The target was an LTXXQ motif family protein from Burkholderiales.

Target sequence: MTSALLAAPRKIAYAFSLAATVALGAAVFPQLSKAAGPAPDRSPPHVMTVAAQKSVDGRINSLHQRLGITPDQESLWQPVAQVMRDNAKAMETLRKIRSDHASSMSAMDDLHSYGDVANVHADGVKKLTTAFQPLYDSMSNTQKQNADAIFRGNDHHLIKKQ

Starting binder sequence: DDDVEEDLKEYKRLREELKRLKEEFAKSDGEDANKVFSKIIDVLIDIPLLEFINPVVLAASARAQ

Co-folded model of the target and the binder:
Amino acid sequence: MTSALLAAPRKIAYAFSLAATVALGAAVFPQLSKAAGPAPDRSPPHVMTVAAQKSVDGRINSLHQRLGITPDQESLWQPVAQVMRDNAKAMETLRKIRSDHASSMSAMDDLHSYGDVANVHADGVKKLTTAFQPLYDSMSNTQKQNADAIFRGNDHHLIKKQ
Amino acid sequence: DDDVEEDLKEYKRLREELKRLKEEFAKSDGEDANKVFSKIIDVLIDIPLLEFINPVVLAASARAQ
């Protein structure tokens, strides 16, 4: 009944709409609702589980260095770093809940799990933007140009790879 | 070494995996479709996790939309 497409942000609704379209062409919906018994031999999500948690602190330090954060900017940097930690932890928590129930998840459990991730993602992006704005505003023109290049993927290392 | 390069490469792999899984899902039925659907959801969760580990990936993902 509900309007899952209406509940999701536009990016997620678009991706969800594509998934629903694919499912329409097969007997998937009846099987998902009928055969939503145990999902046999479901391994945990493949790659990013443990390594992702270990790497967030490394990425925080790397970004600090790449942005050229000065001592005067540290008080503005710390909230950004904290949002990065909080976002990673929130997402890891949702993934762990999913992994802990992997053998018993129905199709509806999968959709609810994805809906929770969509909510955390939207909230986390907003928090990051809010925290980063005053740091960015404190940056010199050269720092801003460097930051813009980093986030566009236009630093010299990335350009060279083309 | 260069975390940005590695994370953007992983992001691109996840996007390609999602495309592959959507194609597989379209051809699947029964219990195989259930397995593929769960894998699709796993990738759809792993992408925002990667974006939150590295905001450069988040920016790249926003531009791809």

All structures and binding outcomes here were computed, and none was checked by experiment.

## Variant 1

The binder received F to P at position 25, I to D at 45 and P to R at 48. F25 had no stable contact, I45 lay against the target's R98 and V117, and P48 against its M91 and H121. The variant ranked far lower than the starting design, which remained the incumbent. No reliable pose emerged. A new proline inside a helix, or charges on nonpolar surface, could have been responsible.

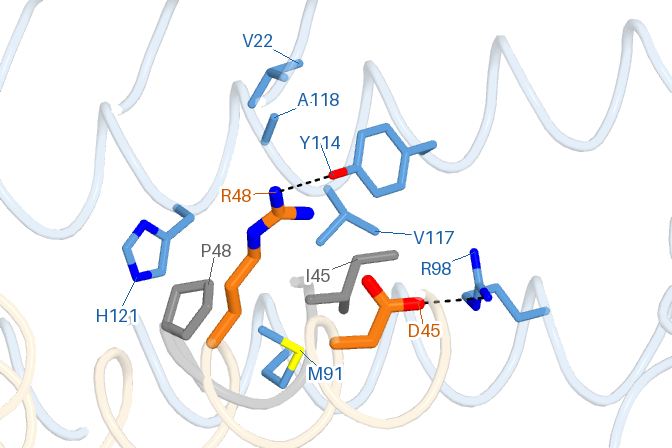
Substitutions at binder positions 48 (P to R) and 45 (I to D) near target M91, R98, V117 and H121, with old side chains gray, new ones orange and target residues blue. Here and below, any dashes link polar atoms that lie close in one sampled model; some don't hold up in repeat predictions, and the text doesn't count them.

## Variant 2

The substitutions were F to D at position 37, P to I at 48 and E to T at 51. F37 had touched target L32 and D110, P48 had touched M91 and H121, and E51 had hydrogen-bonded to H121. Predicted binding was far weaker. In a shifted pose, I48 kept the proline's partners, T51 only grazed H121, and D37 paired with target R10. An acid probably suited the site beside D110 poorly.

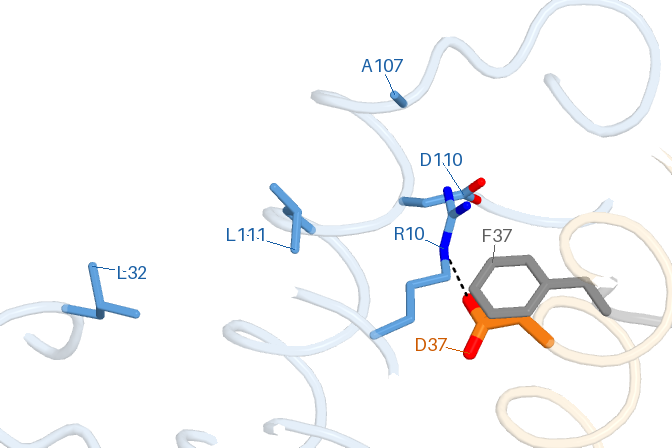
F to D at position 37, with target R10, L32 and D110.

## Variant 3

This variant combined L to I at position 8, L to V at 44 and E to M at 51. The old residues had contacted the target's L158, Y114 and H121, respectively. It ranked far lower and could not be placed with confidence. Valine is shorter than leucine and less suited to helices, so it may have supported Y114 poorly.

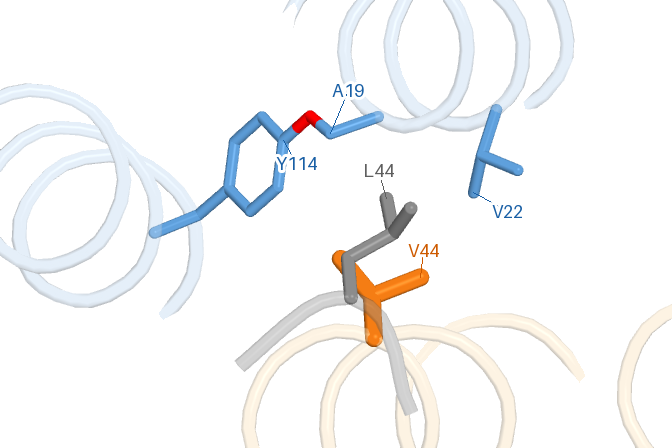
L to V at position 44, with target A19, V22 and Y114.

## Variant 4

Next came A to K at position 33, F to L at 37 and A to R at 62. Only F37 had held steady contacts, with target L32 and D110. The variant was predicted to bind worse. The pose moved, and none of the new residues engaged the target consistently, suggesting that leucine could not replace the aromatic ring.

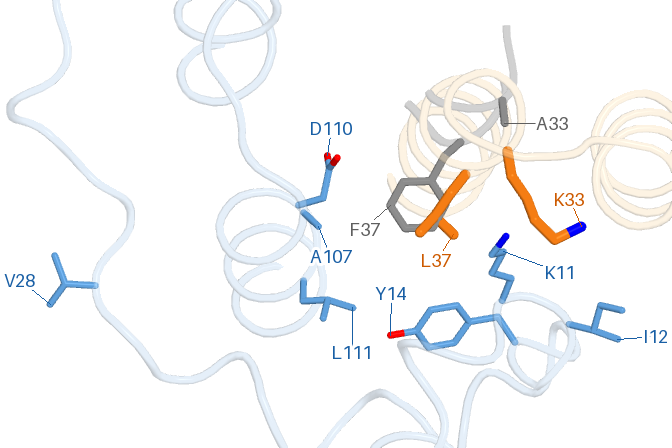
F to L at position 37 and A to K at 33, with target A107, D110 and L111.

## Variant 5

The binder took S to T at position 38, E to Q at 51 and L to Q at 58. S38 had touched target R42 and hydrogen-bonded to R98 and D110, E51 had bonded to H121, and L58 had rested on V125. Predicted affinity decreased sharply, and the pose was uncertain. A polar amide against the nonpolar V125 was one plausible cost.

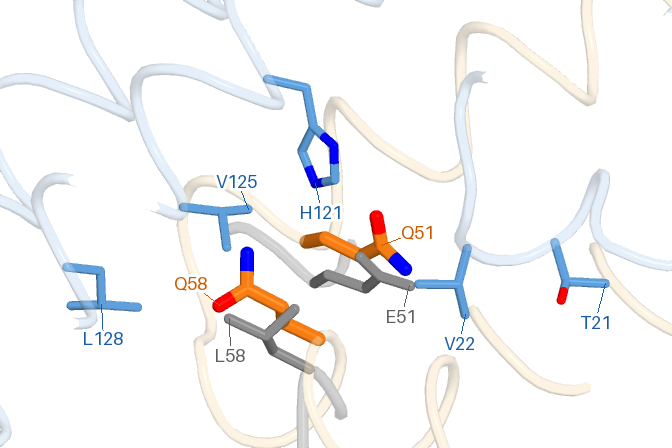
L to Q at position 58 and E to Q at 51, with target H121, V125 and L128.

## Variant 6

The substitutions were K to R at position 35, P to S at 55 and A to S at 62. K35 had touched target P40, P55 had nestled against L63, M84 and L128, and A62 had no regular partner. The set was computed to be strongly unfavorable, with no dependable pose. Serine probably lacked both proline's nonpolar surface and its rigidity near the start of the third helix.

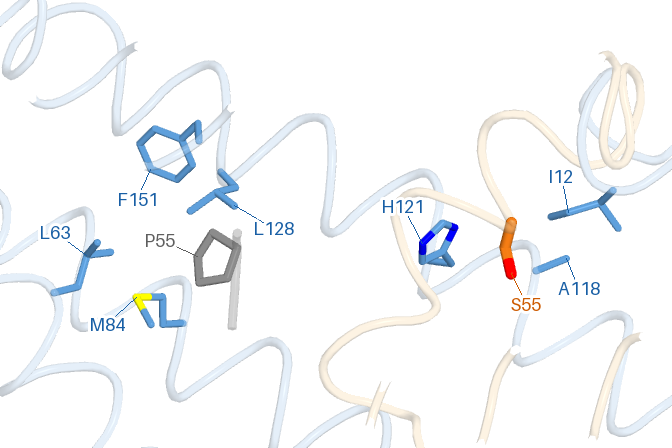
P to S at position 55, overlaid on the incumbent's pose, with target L63, M84 and L128.

## Variant 7

This variant carried E to R at position 10, F to E at 52 and P to A at 55. E10 had brushed target M48, F52 had lain among N87, M91, V120, H121, G124 and V125, and P55 against L63, M84 and L128. It ranked far lower and found no convincing pose. Burying a carboxylate at 52 may have been costly, as may losing the proline again.

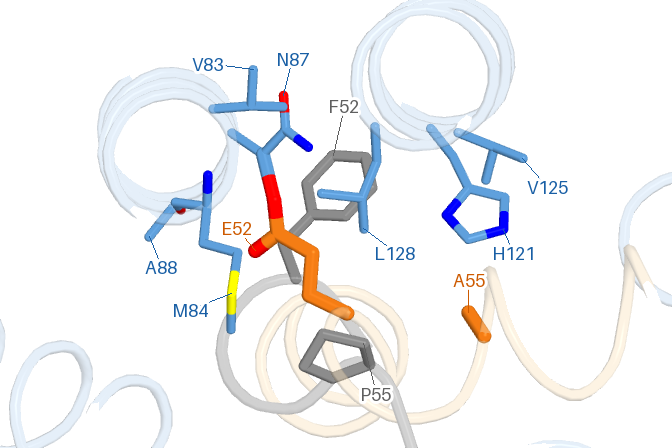
F to E at position 52 and P to A at 55, with target M84, N87, H121 and V125.

## Variant 8

The binder received D to E at position 3, P to G at 48 and F to A at 52. D3 had formed a salt bridge with target R59, P48 had touched M91 and H121, and F52 had filled the patch around them. Predicted binding was stronger, and this variant became the incumbent.

E3 kept the salt bridge, G48 skimmed M91, and A52 sat against target N87 and A88. In the shifted pose, binder I45 reached target L94 and binder L49 reached A88. Less bulk may have let the second helix seat better, although no substitution was tested alone.

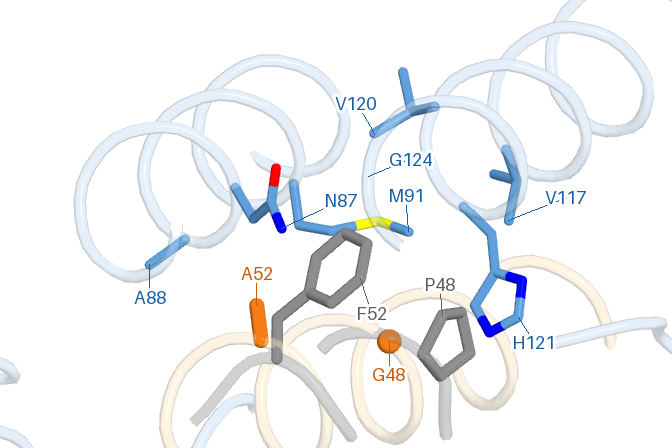
F to A at position 52 and P to G at 48, with target N87, A88, M91 and H121.

## Variant 9

The substitutions were L to F at position 18, D to L at 42 and R to F at 63. L18 had no steady target contact, D42 had paired with target R98, and R63 had hydrogen-bonded to the backbone of target F151 and R152. The variant was predicted to bind much worse, and its placement was unresolved. Nonpolar replacements could supply neither polar interaction, which may explain the loss.

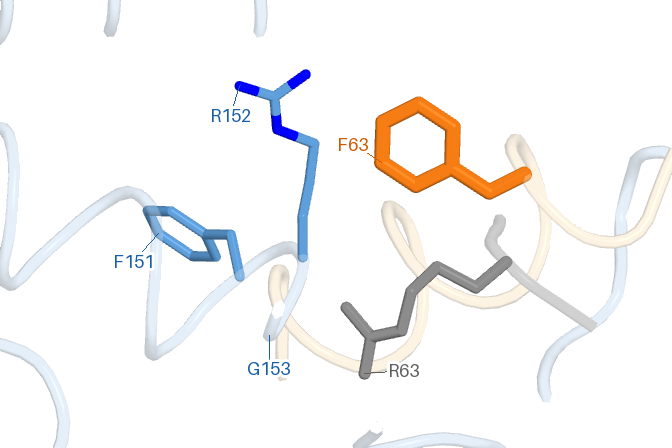
R to F at position 63, with target F151, R152 and G153.

## Variant 10

Next came D to S at position 1, N to S at 54 and V to A at 56. D1 had paired with target R66, N54 had no stable partner, and V56 had rested on target I150 and F151. Predicted affinity increased, making this the incumbent.

S1 held no steady contact, S54 grazed target R59, and A56 lightly touched I150, F151 and G153. As the pose moved, binder E3 gained a salt bridge to target R66 and a hydrogen bond to S62. The benefit may have come from this repositioning.

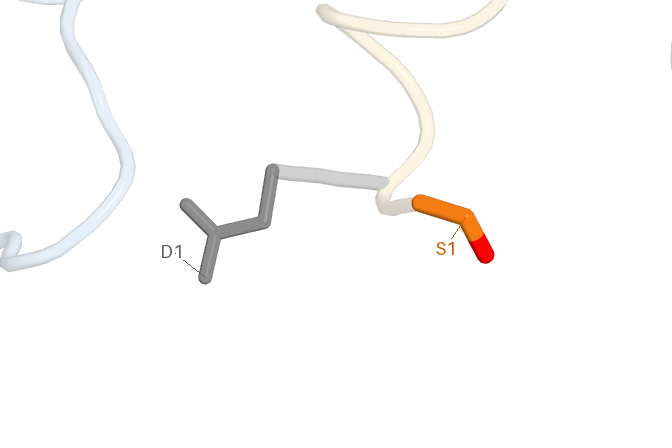
D to S at position 1, with the earlier binder overlaid on the new pose and no target residue near enough to draw.

## Variant 11

This variant combined L to F at position 8, E to L at 17 and L to M at 44. L8 had brushed target G153, E17 had no regular partner, and L44 had leaned on target Y114. It ranked far lower, without a trustworthy pose. As in variant 3, both leucines changed together, so either could have been the sensitive one.

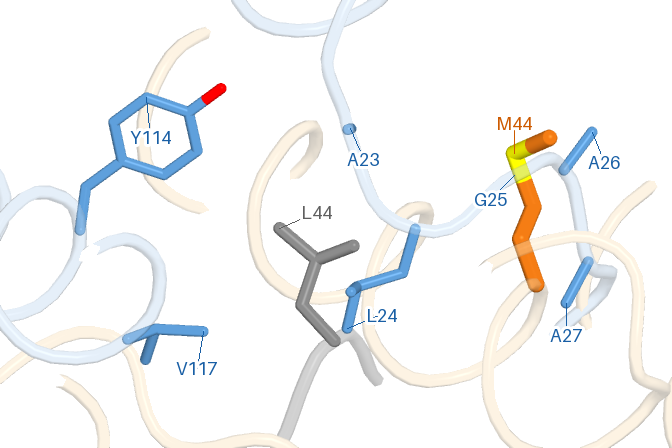
L to M at position 44, overlaid on the incumbent's pose, with target L24, Y114 and V117.

## Variant 12

The binder took E to D at position 6, R to A at 13 and I to V at 47. None of these residues had contacted the target consistently. Predicted binding was essentially unchanged, and the incumbent stayed. The replacements also made no steady contacts, which probably explained the tolerance even though the pose shifted.

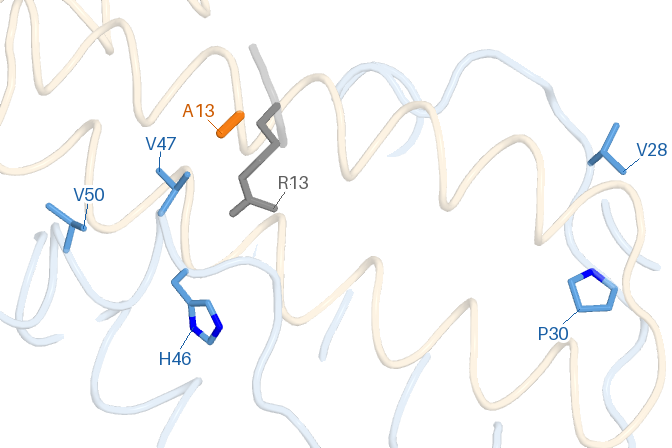
R to A at position 13, with target V28, P30, H46 and V47.

## Variant 13

The substitutions were F to L at position 25, L to G at 49 and E to S at 51. F25 had touched target F16, L49 had covered A88, M91 and E92, and E51 had hydrogen-bonded to H121. The variant ranked about level with the incumbent and was not adopted. L25 lost its contact, G49 only skimmed M91, and S51 only skimmed H121. Those interactions were apparently dispensable, unless gains and losses cancelled.

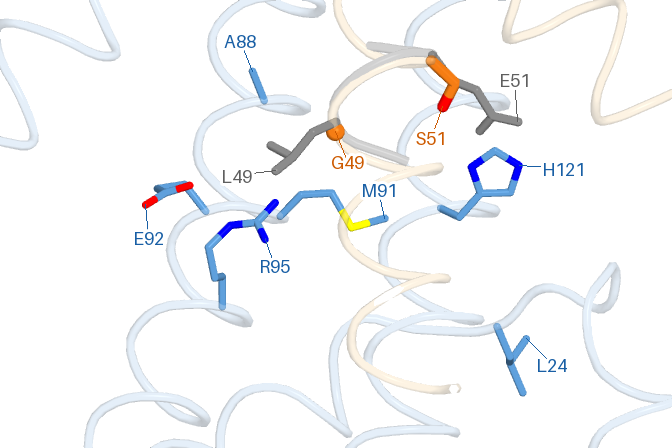
L to G at position 49 and E to S at 51, with target A88, M91, E92 and H121.

## Variant 14

This variant carried F to W at position 25, G to N at 48 and A to S at 59. The old residues had touched target F16, M91 (lightly) and F151, respectively. Predicted affinity hardly moved, so the incumbent was retained. W25 had no stable partner, N48 met M91 and H121, and S59 added a hydrogen bond to the F151 backbone. The added contacts brought no evident net benefit.

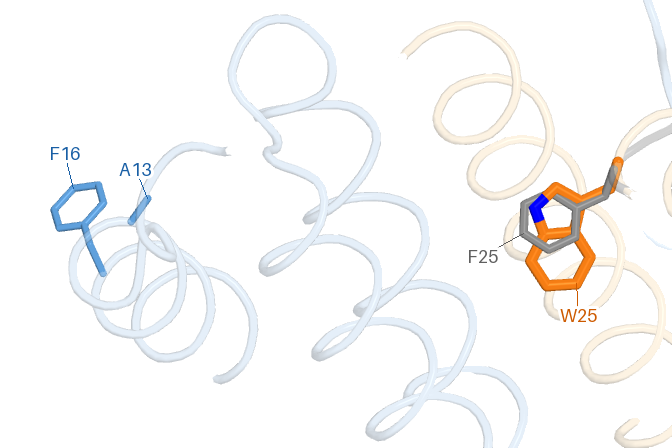
F to W at position 25, with target A13 and F16.

## Variant 15

The binder received S to K at position 38, E to A at 51 and S to H at 61. S38 had hydrogen-bonded to target R98 and E51 to target H121, while S61 had no steady contact. The set was computed to be favorable and became the incumbent.

K38 kept a backbone hydrogen bond with R98, bonded to the backbone of target M105 and formed a salt bridge with target D110. A51 and H61 only grazed H121. Lysine's reach and positive charge offered the likeliest explanation, though its effect was not isolated.

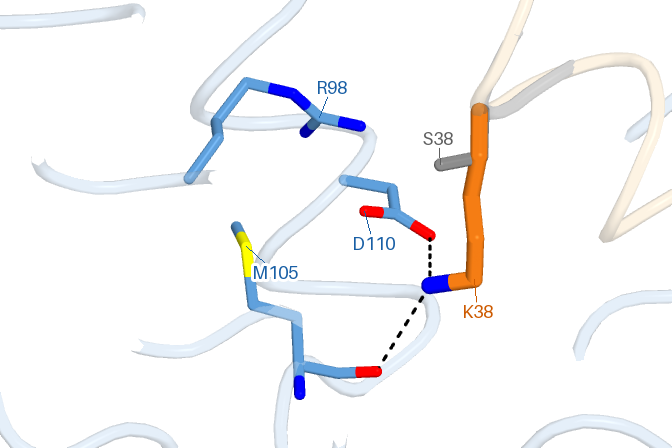
S to K at position 38, with the earlier binder overlaid on the new pose beside target R98, M105 and D110.

## Variant 16

Next came K to R at position 12, H to S at 61 and A to E at 64. Only H61 had reached the target, brushing H121. The variant ranked lower. The pose shifted, but S61 still brushed H121 and the others stayed unengaged, so the contacts did not explain the decline.

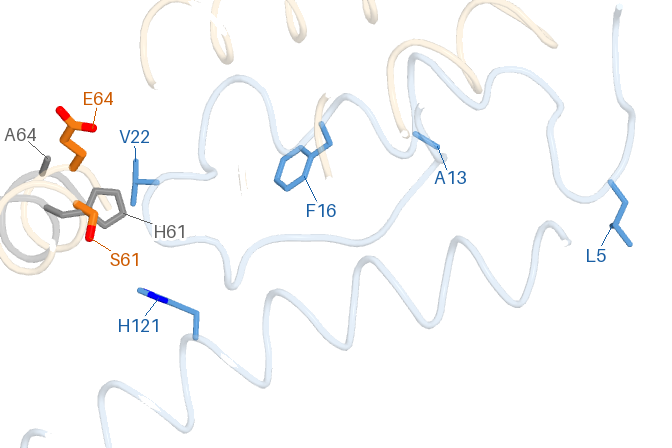
H to S at position 61 and A to E at 64, with target F16, V22 and H121.

## Variant 17

The substitutions were E to S at position 3, D to Y at 29 and I to Y at 53. E3 had bonded to target R59, S62 and R66, D29 had no regular partner, and I53 had rested on target V56 and R59. Predicted binding was much weaker. Y53 kept the same partners and Y29 reached target P9 and R10, but S3 scarcely touched R59 or R66. Losing those salt bridges probably outweighed the new contacts.

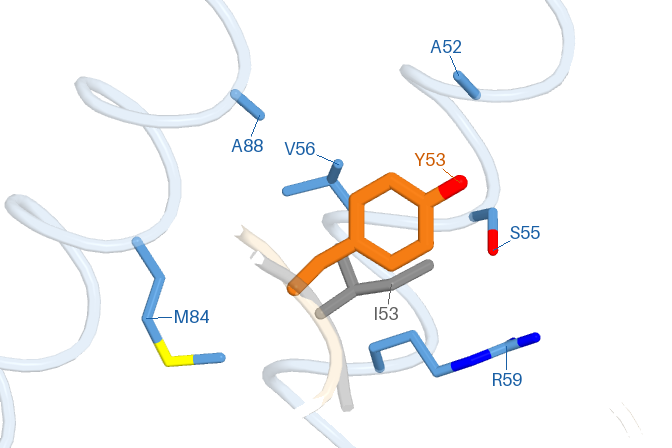
I to Y at position 53, with target A52, V56 and R59.

## Variant 18

This variant combined D to E at position 29, I to W at 41 and D to R at 42. D29 had no steady contact, I41 had fitted among target R98, D110, S113 and Y114, and D42 had paired with R98. Predicted affinity decreased greatly.

E29 stayed unengaged, W41 contacted target S113, Y114 and V117, and R42 lay near the like-charged target R95. Binder K38 lost its hydrogen bonds to R98 and M105. Added bulk and charge repulsion plausibly displaced the helix.

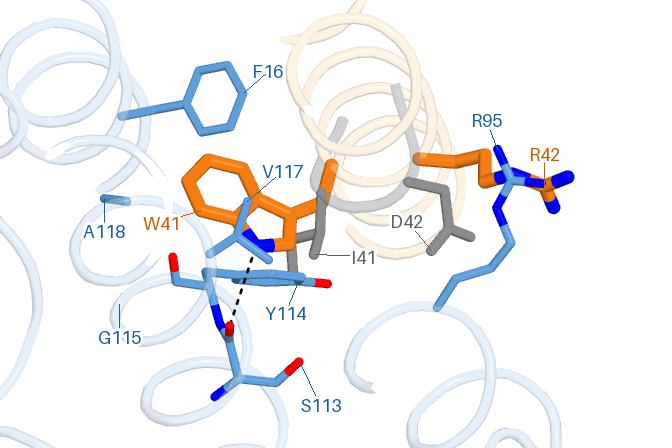
I to W at position 41 and D to R at 42, with target R95, S113, Y114 and V117.

## The overall best design

Variant 15, which also carried the substitutions of variants 8 and 10, was the best design. It ranked far higher than the start, and its interface was predicted with confidence.

Final binder sequence: SDEVEEDLKEYKRLREELKRLKEEFAKSDGEDANKVFKKIIDVLIDIGLLAAISPAVLAAHARAQ

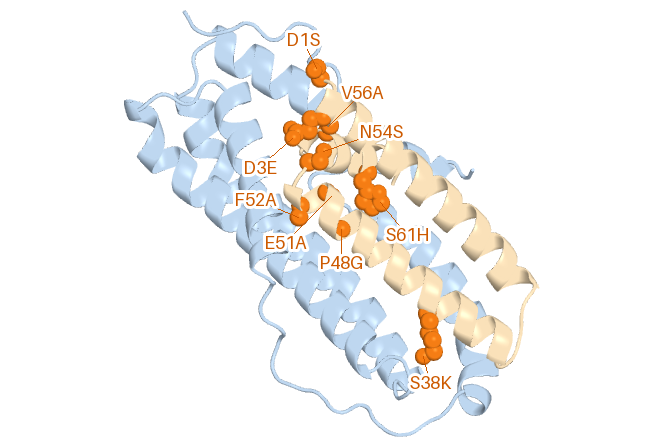
The final complex, with the target pale blue, the binder pale orange and side chains that differ from the start as orange spheres.

## What the predictions favored

Because substitutions came in groups, preferences at single positions remained inferences. The predictions favored complementary charges: binder E3 and D7 facing target R59, with E3 also reaching R66, binder D42 and D46 facing target R98 and R95, and binder K38 facing target D110.

Nonpolar side chains carried much of the remaining interface. Binder F37, I41 and L44 gathered around target Y114, binder I45 met target L94 and V117, and binder I53 met target V56. Binder P55 lay against target L63, I150 and F151. Small residues were favored at binder positions 48, 51, 52 and 56, although asparagine was tolerated at 48.

The predictions argued against adding charge at binder positions 37, 45, 48 or 52, removing the acids at 3 or 42, enlarging I41, or placing a proline at 25. Every variant that replaced L8, F37, L44 or P55 also ranked lower.